# Fitting a minibinder to the helices and strand edge of FlhA

How can one small protein cover greasy helical surfaces, satisfy the backbone hydrogen bonds of a strand edge and accommodate charged side chains nearby? That is the problem at this site on FlhA, a bacterial flagellar biosynthesis protein.

Target sequence: MRPNEYVILLKGVEVARGDLRTGCQLAIDPGTVKAPVTGLATREPAFGLEALWIATQDRERAQLAGYTVVDPATVVITHLTEVIRRHAHELLGRQEVQQLLDGVAKTRPKVVEELVPQQLTVGGVQKVLQNLLHESVSIRDLVTILETLADHAGRTKDPDALTEHVRQALGRAITKRLLGPDGMLSLVTLGANLERLLLDSVKRSEEGAFLALEPALAQRLLGRLAEWVERFGAQHLSPLLLCSTPVRAHVRRLVERVLPSFAVVSPGEIGSNVRLRSLGVVTLDEG

Starting binder, 65 residues: SDYEKFKKIVKNIKKSKNKSDPKDLIEEAIKSLDDPDSELDLVIAKIIKSKLKLDIGKFEKYFKF

All structures here are predictions, and every effect on binding is computed from them rather than measured. Each step makes substitutions in the working design, the best binder so far, and is compared with it.

## 1. L52I

Leu52, in the binder's strand, rests against the target's Leu10 and Ile84. What does its isomer do in L52I?

The substitution is expected to help, and it enters the working design. Ile52 has the same partners, so the contacts do not explain the gain, though isoleucine's preference for strands may contribute.

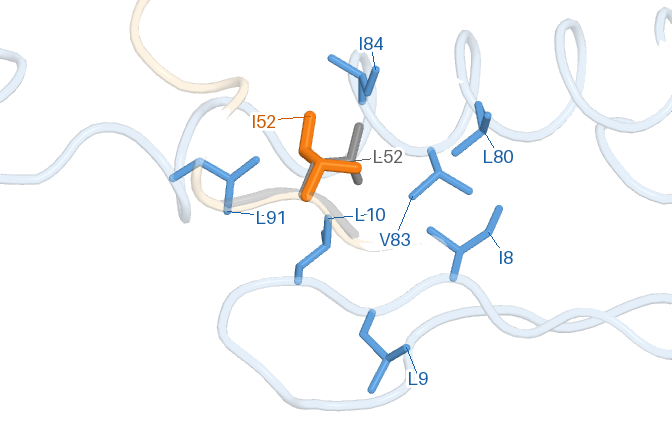
L52I near target Leu10 and Ile84, with the old side chain gray, the new one orange and target residues blue. Only one of the repeated predictions is pictured each time, with dashes for its possible hydrogen bonds; the text goes by what most predictions agree on, which may be fewer bonds.

## 2. Y3V

Tyr3, in the binder's first helix, touches target Ile28, Pro30 and Leu49 and hydrogen-bonds to Thr68. How does Y3V fare?

The modelled interaction gets weaker, so Tyr3 stays. Valine reaches only Pro30 and Leu49, suggesting that the ring's reach and its hydroxyl matter.

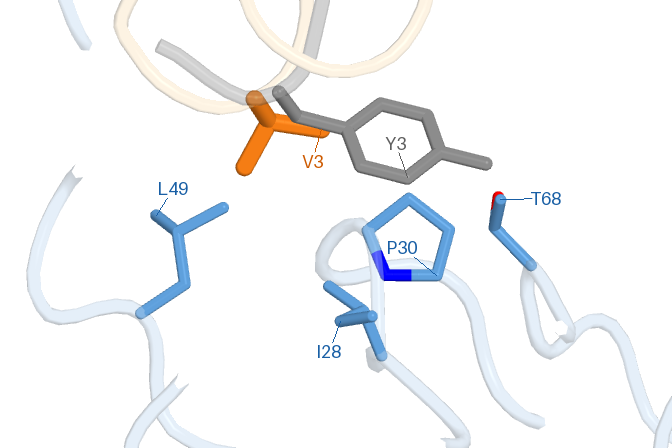
Y3V beside target Ile28, Pro30, Leu49 and Thr68.

## 3. K7L/E39T/D55K/I56V

Binder Glu39 touches target Ser136 and forms a salt bridge with Arg177. Binder Asp55 meets target Met1, Val7 and Leu9, while the binder's Lys7 and Ile56 only graze the surface. What follows from K7L/E39T/D55K/I56V?

Predicted binding is about the same, and nothing is kept. Thr39 loses the salt bridge but adds target Val137, and Lys55 retains the backbone bond to target Val7. Neither acid appears essential.

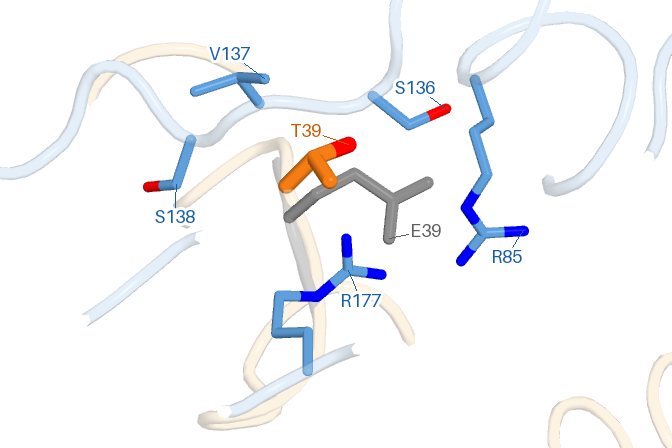
E39T near target Ser136, Val137 and Arg177.

## 4. Y3W/D35E/P36W/F59Y

Binder Tyr3 spans the patch around target Thr68. The binder's Asp35 and Pro36 brush target Arg140, and its Phe59 has no steady partner. What does Y3W/D35E/P36W/F59Y do?

The predicted effect is negative, and the set is dropped. Trp36 and Tyr59 reach target Arg140 and Pro3, respectively, but Trp3 holds only target Pro30. Losing tyrosine's fit is a plausible cause, as in step 2, though it is not isolated here.

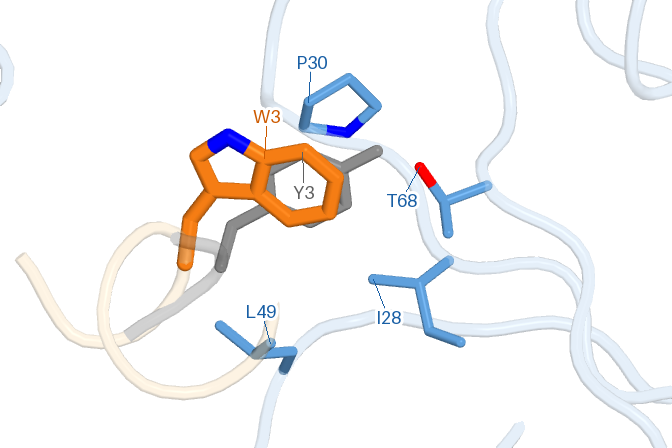
Y3W with target Ile28, Pro30, Leu49 and Thr68.

## 5. K5R

Binder Lys5 lies against target Phe47. Does K5R, which preserves the charge, make a difference?

The modelled interaction hardly changes, so lysine remains. Arg5 keeps that contact and forms a salt bridge with target Glu82, but repulsion from nearby target Arg85 may cancel the benefit.

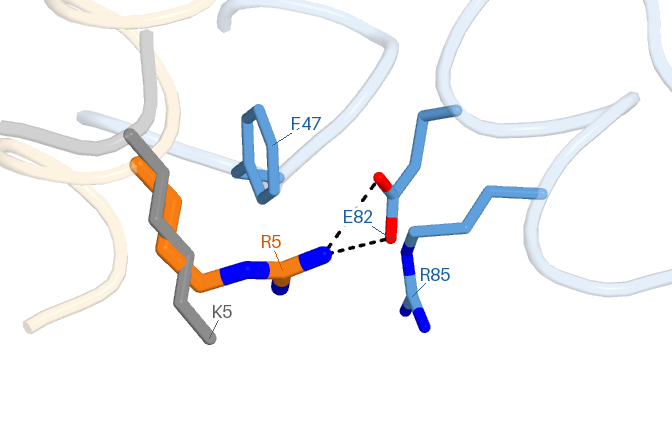
K5R beside target Phe47, Glu82 and Arg85.

## 6. E39I

Glu39, in a binder loop, touches target Ser136 and pairs with Arg177. What happens when E39I removes its charge?

The predicted effect is neutral, and the working design stands. Ile39 keeps only the Ser136 contact. The salt bridge seems to add little, as is common where water competes for the charges.

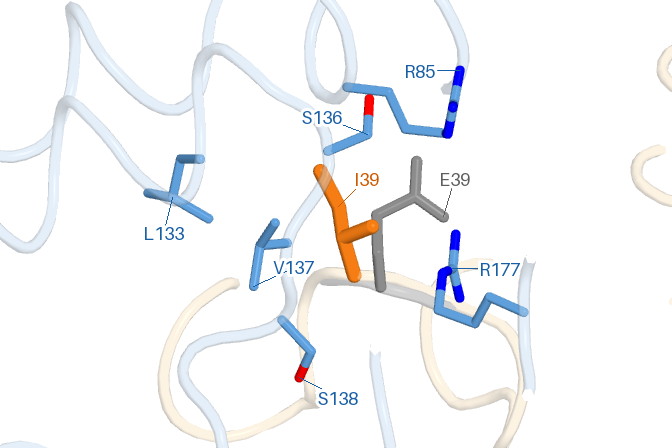
E39I near target Ser136 and Arg177.

## 7. E39I/I47L/I48F/K53E

In the binder's third helix, Ile47 touches target Glu96, Gln99 and Leu100, and Ile48 touches target Ala88 and Leu91. Binder Lys53 pairs with the backbone of target Leu9, and Glu39 still meets target Ser136 and Arg177. How does E39I/I47L/I48F/K53E fare?

The modelled interaction gets stronger, and all four substitutions carry forward. Phe48 extends to target Leu92 and Glu96. Ile39 now lies against target Arg85 and Ser136 through Ser138, with a backbone hydrogen bond to Ser138. Leu47 and Glu53 keep the earlier partners. Fuller packing by the ring and loop may explain the gain, but no single substitution can be credited, and E39I alone is neutral.

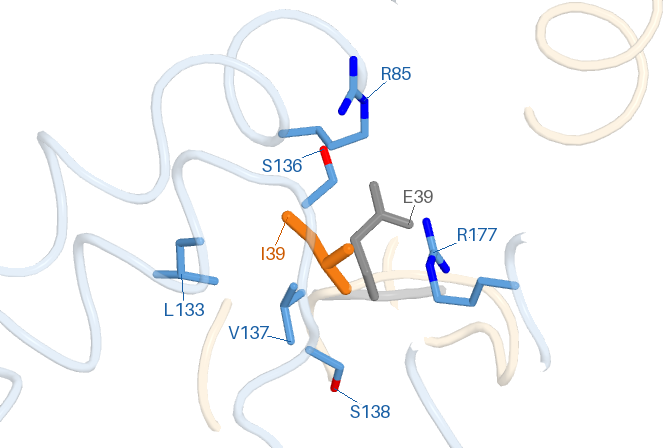
E39I among target Arg85, Ser136, Val137 and Ser138.

## 8. P36S/D55K/I56V/K58N

Binder Asp55 lies along the target's strand edge, while Pro36, Ile56 and Lys58 skim the target near its Arg140, Tyr6 and Pro3, respectively. What comes of P36S/D55K/I56V/K58N?

Little change in binding is expected, and the set is left behind. Val56 settles against target Tyr6, and Asn58 adds a backbone bond to target Pro3. Extra contacts need not improve a prediction.

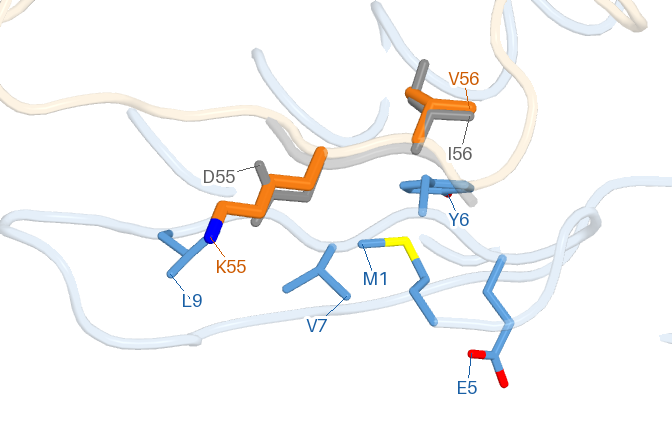
D55K/I56V along target Met1, Tyr6, Val7 and Leu9.

## 9. K19Y

Binder Lys19 sits in a loop, just within reach of target Ala73. What does an aromatic ring do in K19Y?

Computed binding stays roughly level, so Lys19 is retained. Tyr19 covers target Ala73 and Ile77, but binder Leu25 loses its hold on Ala73, so the ring may merely trade one contact for another.

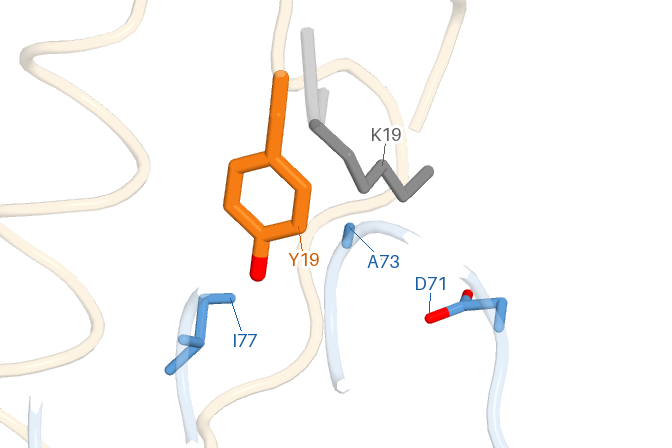
K19Y near target Asp71, Ala73 and Ile77.

## 10. S16T/D37Y/I52A/L54Y

The binder's strand sets Ile52 against target Leu10 and Ile84, and Leu54 against target Tyr6 and Val76. Binder Asp37 makes a backbone hydrogen bond with target Arg177, and binder Ser16 is peripheral. What results from S16T/D37Y/I52A/L54Y?

The set is expected to hurt badly and is discarded. The binder shifts, Ala52 has no steady contact, and Tyr54 only grazes target Leu9, although Tyr37 finds target Ser136 through Ser138. Lost hydrophobic packing along the strand is a likely contributor.

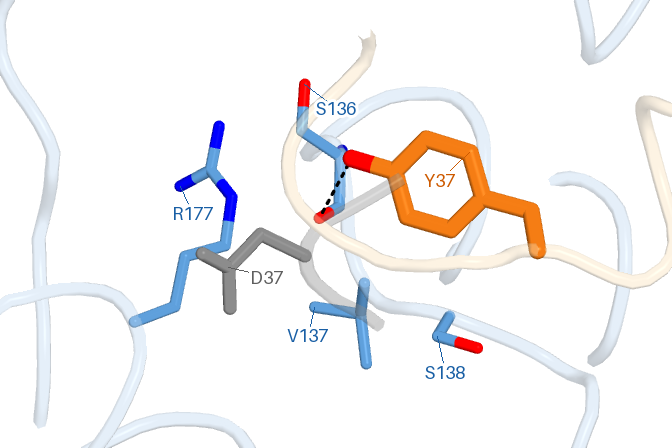
D37Y near target Ser136, Val137, Ser138 and Arg177, with the old binder laid onto the new pose.

## 11. L33A

Leu33, in the binder's second helix, contacts target Thr81 and Ile84. How does the helix-friendly alanine of L33A compare?

The modelled interaction gets far weaker, and leucine stays. Ala33 makes no lasting contact, and the same helix loses packing at target Ala73, Ile77 and Leu80. Leu33 probably helps seat the whole helix.

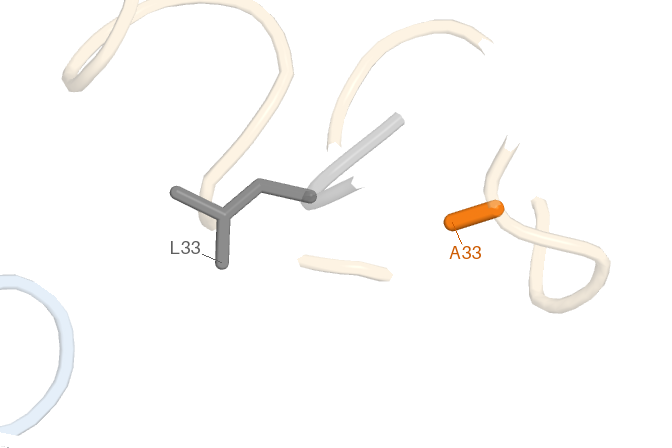
L33A, with the old binder laid onto the new pose and no target residue close enough to draw.

## 12. D37S/I39K/E53P/D55E

Binder Asp37 and Ile39 hydrogen-bond to target Arg177 and Ser138, while binder Glu53 and Asp55 pair with the backbone of target Leu9 and Val7. What does D37S/I39K/E53P/D55E bring?

The predicted effect is strongly negative, and none is adopted. The binder cannot be placed reliably, so its new contacts are unknown. Proline is a suspect because it lacks the amide hydrogen used in strand pairing, but the other substitutions may contribute.

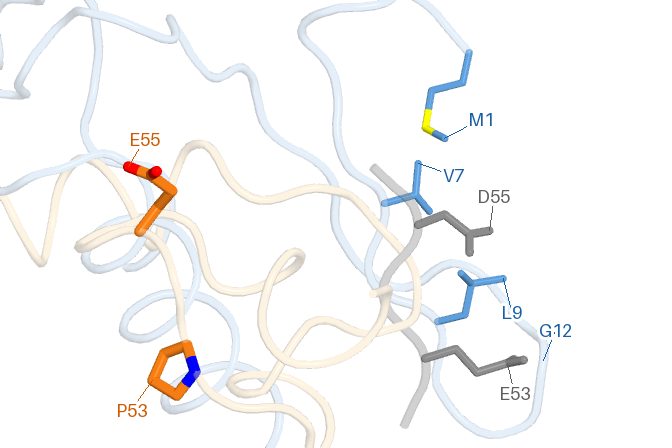
E53P/D55E near target Val7 and Leu9, with the variant laid onto the earlier design's pose.

## 13. I9S/I26M/A29Q/G57A

Binder Ile9 touches target Phe47, Thr78 and Thr81. The binder's Ile26 and Ala29 meet target Leu80, and its Gly57 pairs with the backbone of target Glu5. Where does I9S/I26M/A29Q/G57A lead?

Modelled binding becomes much weaker, with no trustworthy placement, so the working design is unchanged. Polar side chains at binder positions 9 and 29 may disrupt hydrophobic packing, though the four effects cannot be separated.

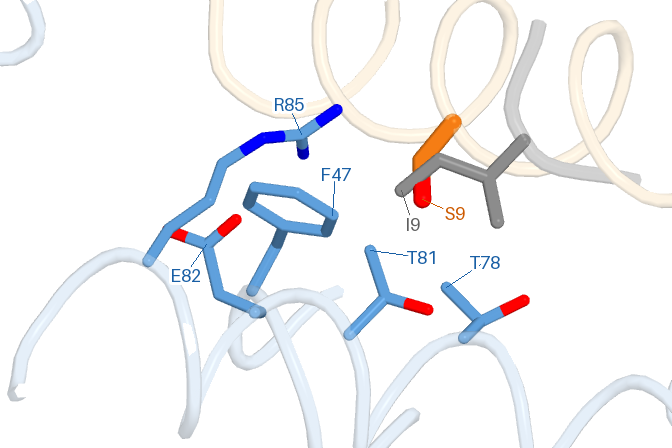
I9S with target Phe47, Thr78 and Thr81.

## 14. L47Q/F48V/K51Y/D55W

Binder Leu47 and Phe48 cover the patch around target Leu91 and Leu100. Binder Lys51 bonds to Leu91's backbone and forms a salt bridge with target Glu96, while binder Asp55 pairs with target Val7. What is the effect of L47Q/F48V/K51Y/D55W?

These substitutions are expected to hurt and are not kept. Gln47 loses target Gln99 and Leu100, Val48 misses target Leu92, and Tyr51 gives up both of those polar links. Strand pairing survives, including at Trp55, which points toward losses along the third helix.

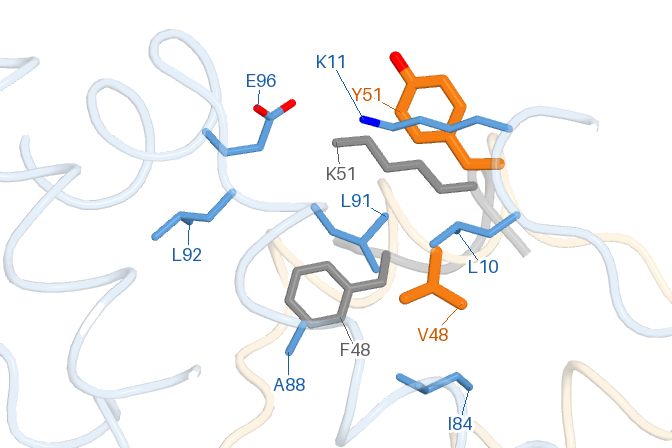
F48V/K51Y near target Lys11, Leu91, Leu92 and Glu96.

## 15. D37H/L40A/F48S/E53T

Binder Leu40 touches target Ala88 and bonds to Arg140, and binder Phe48 covers target Ala88, Leu91, Leu92 and Glu96. The binder's Asp37 and Glu53 bond to target Arg177 and Leu9. How does D37H/L40A/F48S/E53T turn out?

A large negative effect is predicted, and the set is rejected. Ser48 retains only target Leu91, and the binder's loop loses backbone bonds to target Arg140 and Arg177, while Thr53 stays paired. Shrinking two hydrophobic side chains may loosen this region.

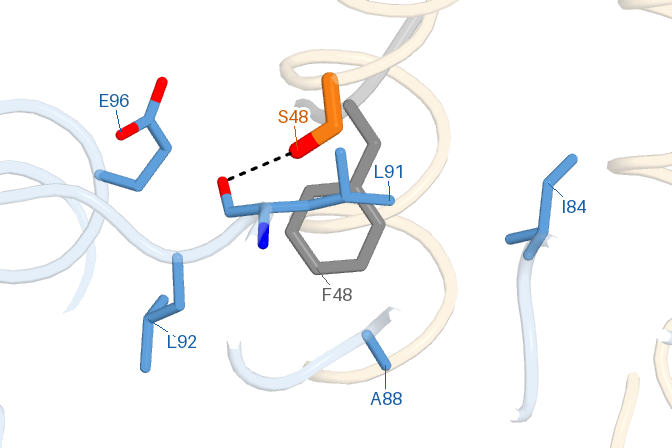
F48S beside target Ala88, Leu91, Leu92 and Glu96.

## What this target wants

The best design overall comes from step 7 and carries E39I/I47L/I48F/L52I/K53E. Its predicted binding is far better than the starting binder's, and its interface is modelled with confidence.

Final sequence: SDYEKFKKIVKNIKKSKNKSDPKDLIEEAIKSLDDPDSILDLVIAKLFKSKIELDIGKFEKYFKF

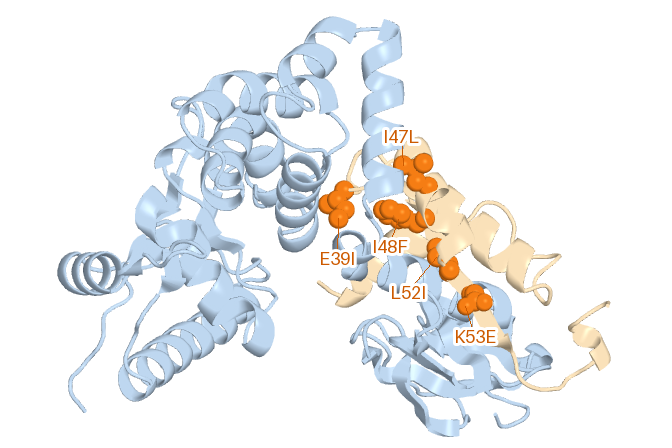
The final complex, with the target pale blue, the binder pale orange and the side chains of E39I/I47L/I48F/L52I/K53E as orange spheres.

The predictions favor well-fitted hydrophobic side chains beside a paired strand. Single substitutions give the clearest evidence: the binder does better with tyrosine at position 3 to reach target Thr68, leucine at 33 against target Thr81 and Ile84, and isoleucine at 52 against target Leu10 and Ile84.

Grouped substitutions suggest, less firmly, aliphatic side chains at binder positions 9, 40, 47 and 54, phenylalanine at 48 and lysine at 51. Positions 5, 19, 39 and 55 allow some variety. The predictions argue against shrinking the hydrophobic anchors, making them polar or placing proline in the strand, and they give little reward for simply adding contacts at the rim.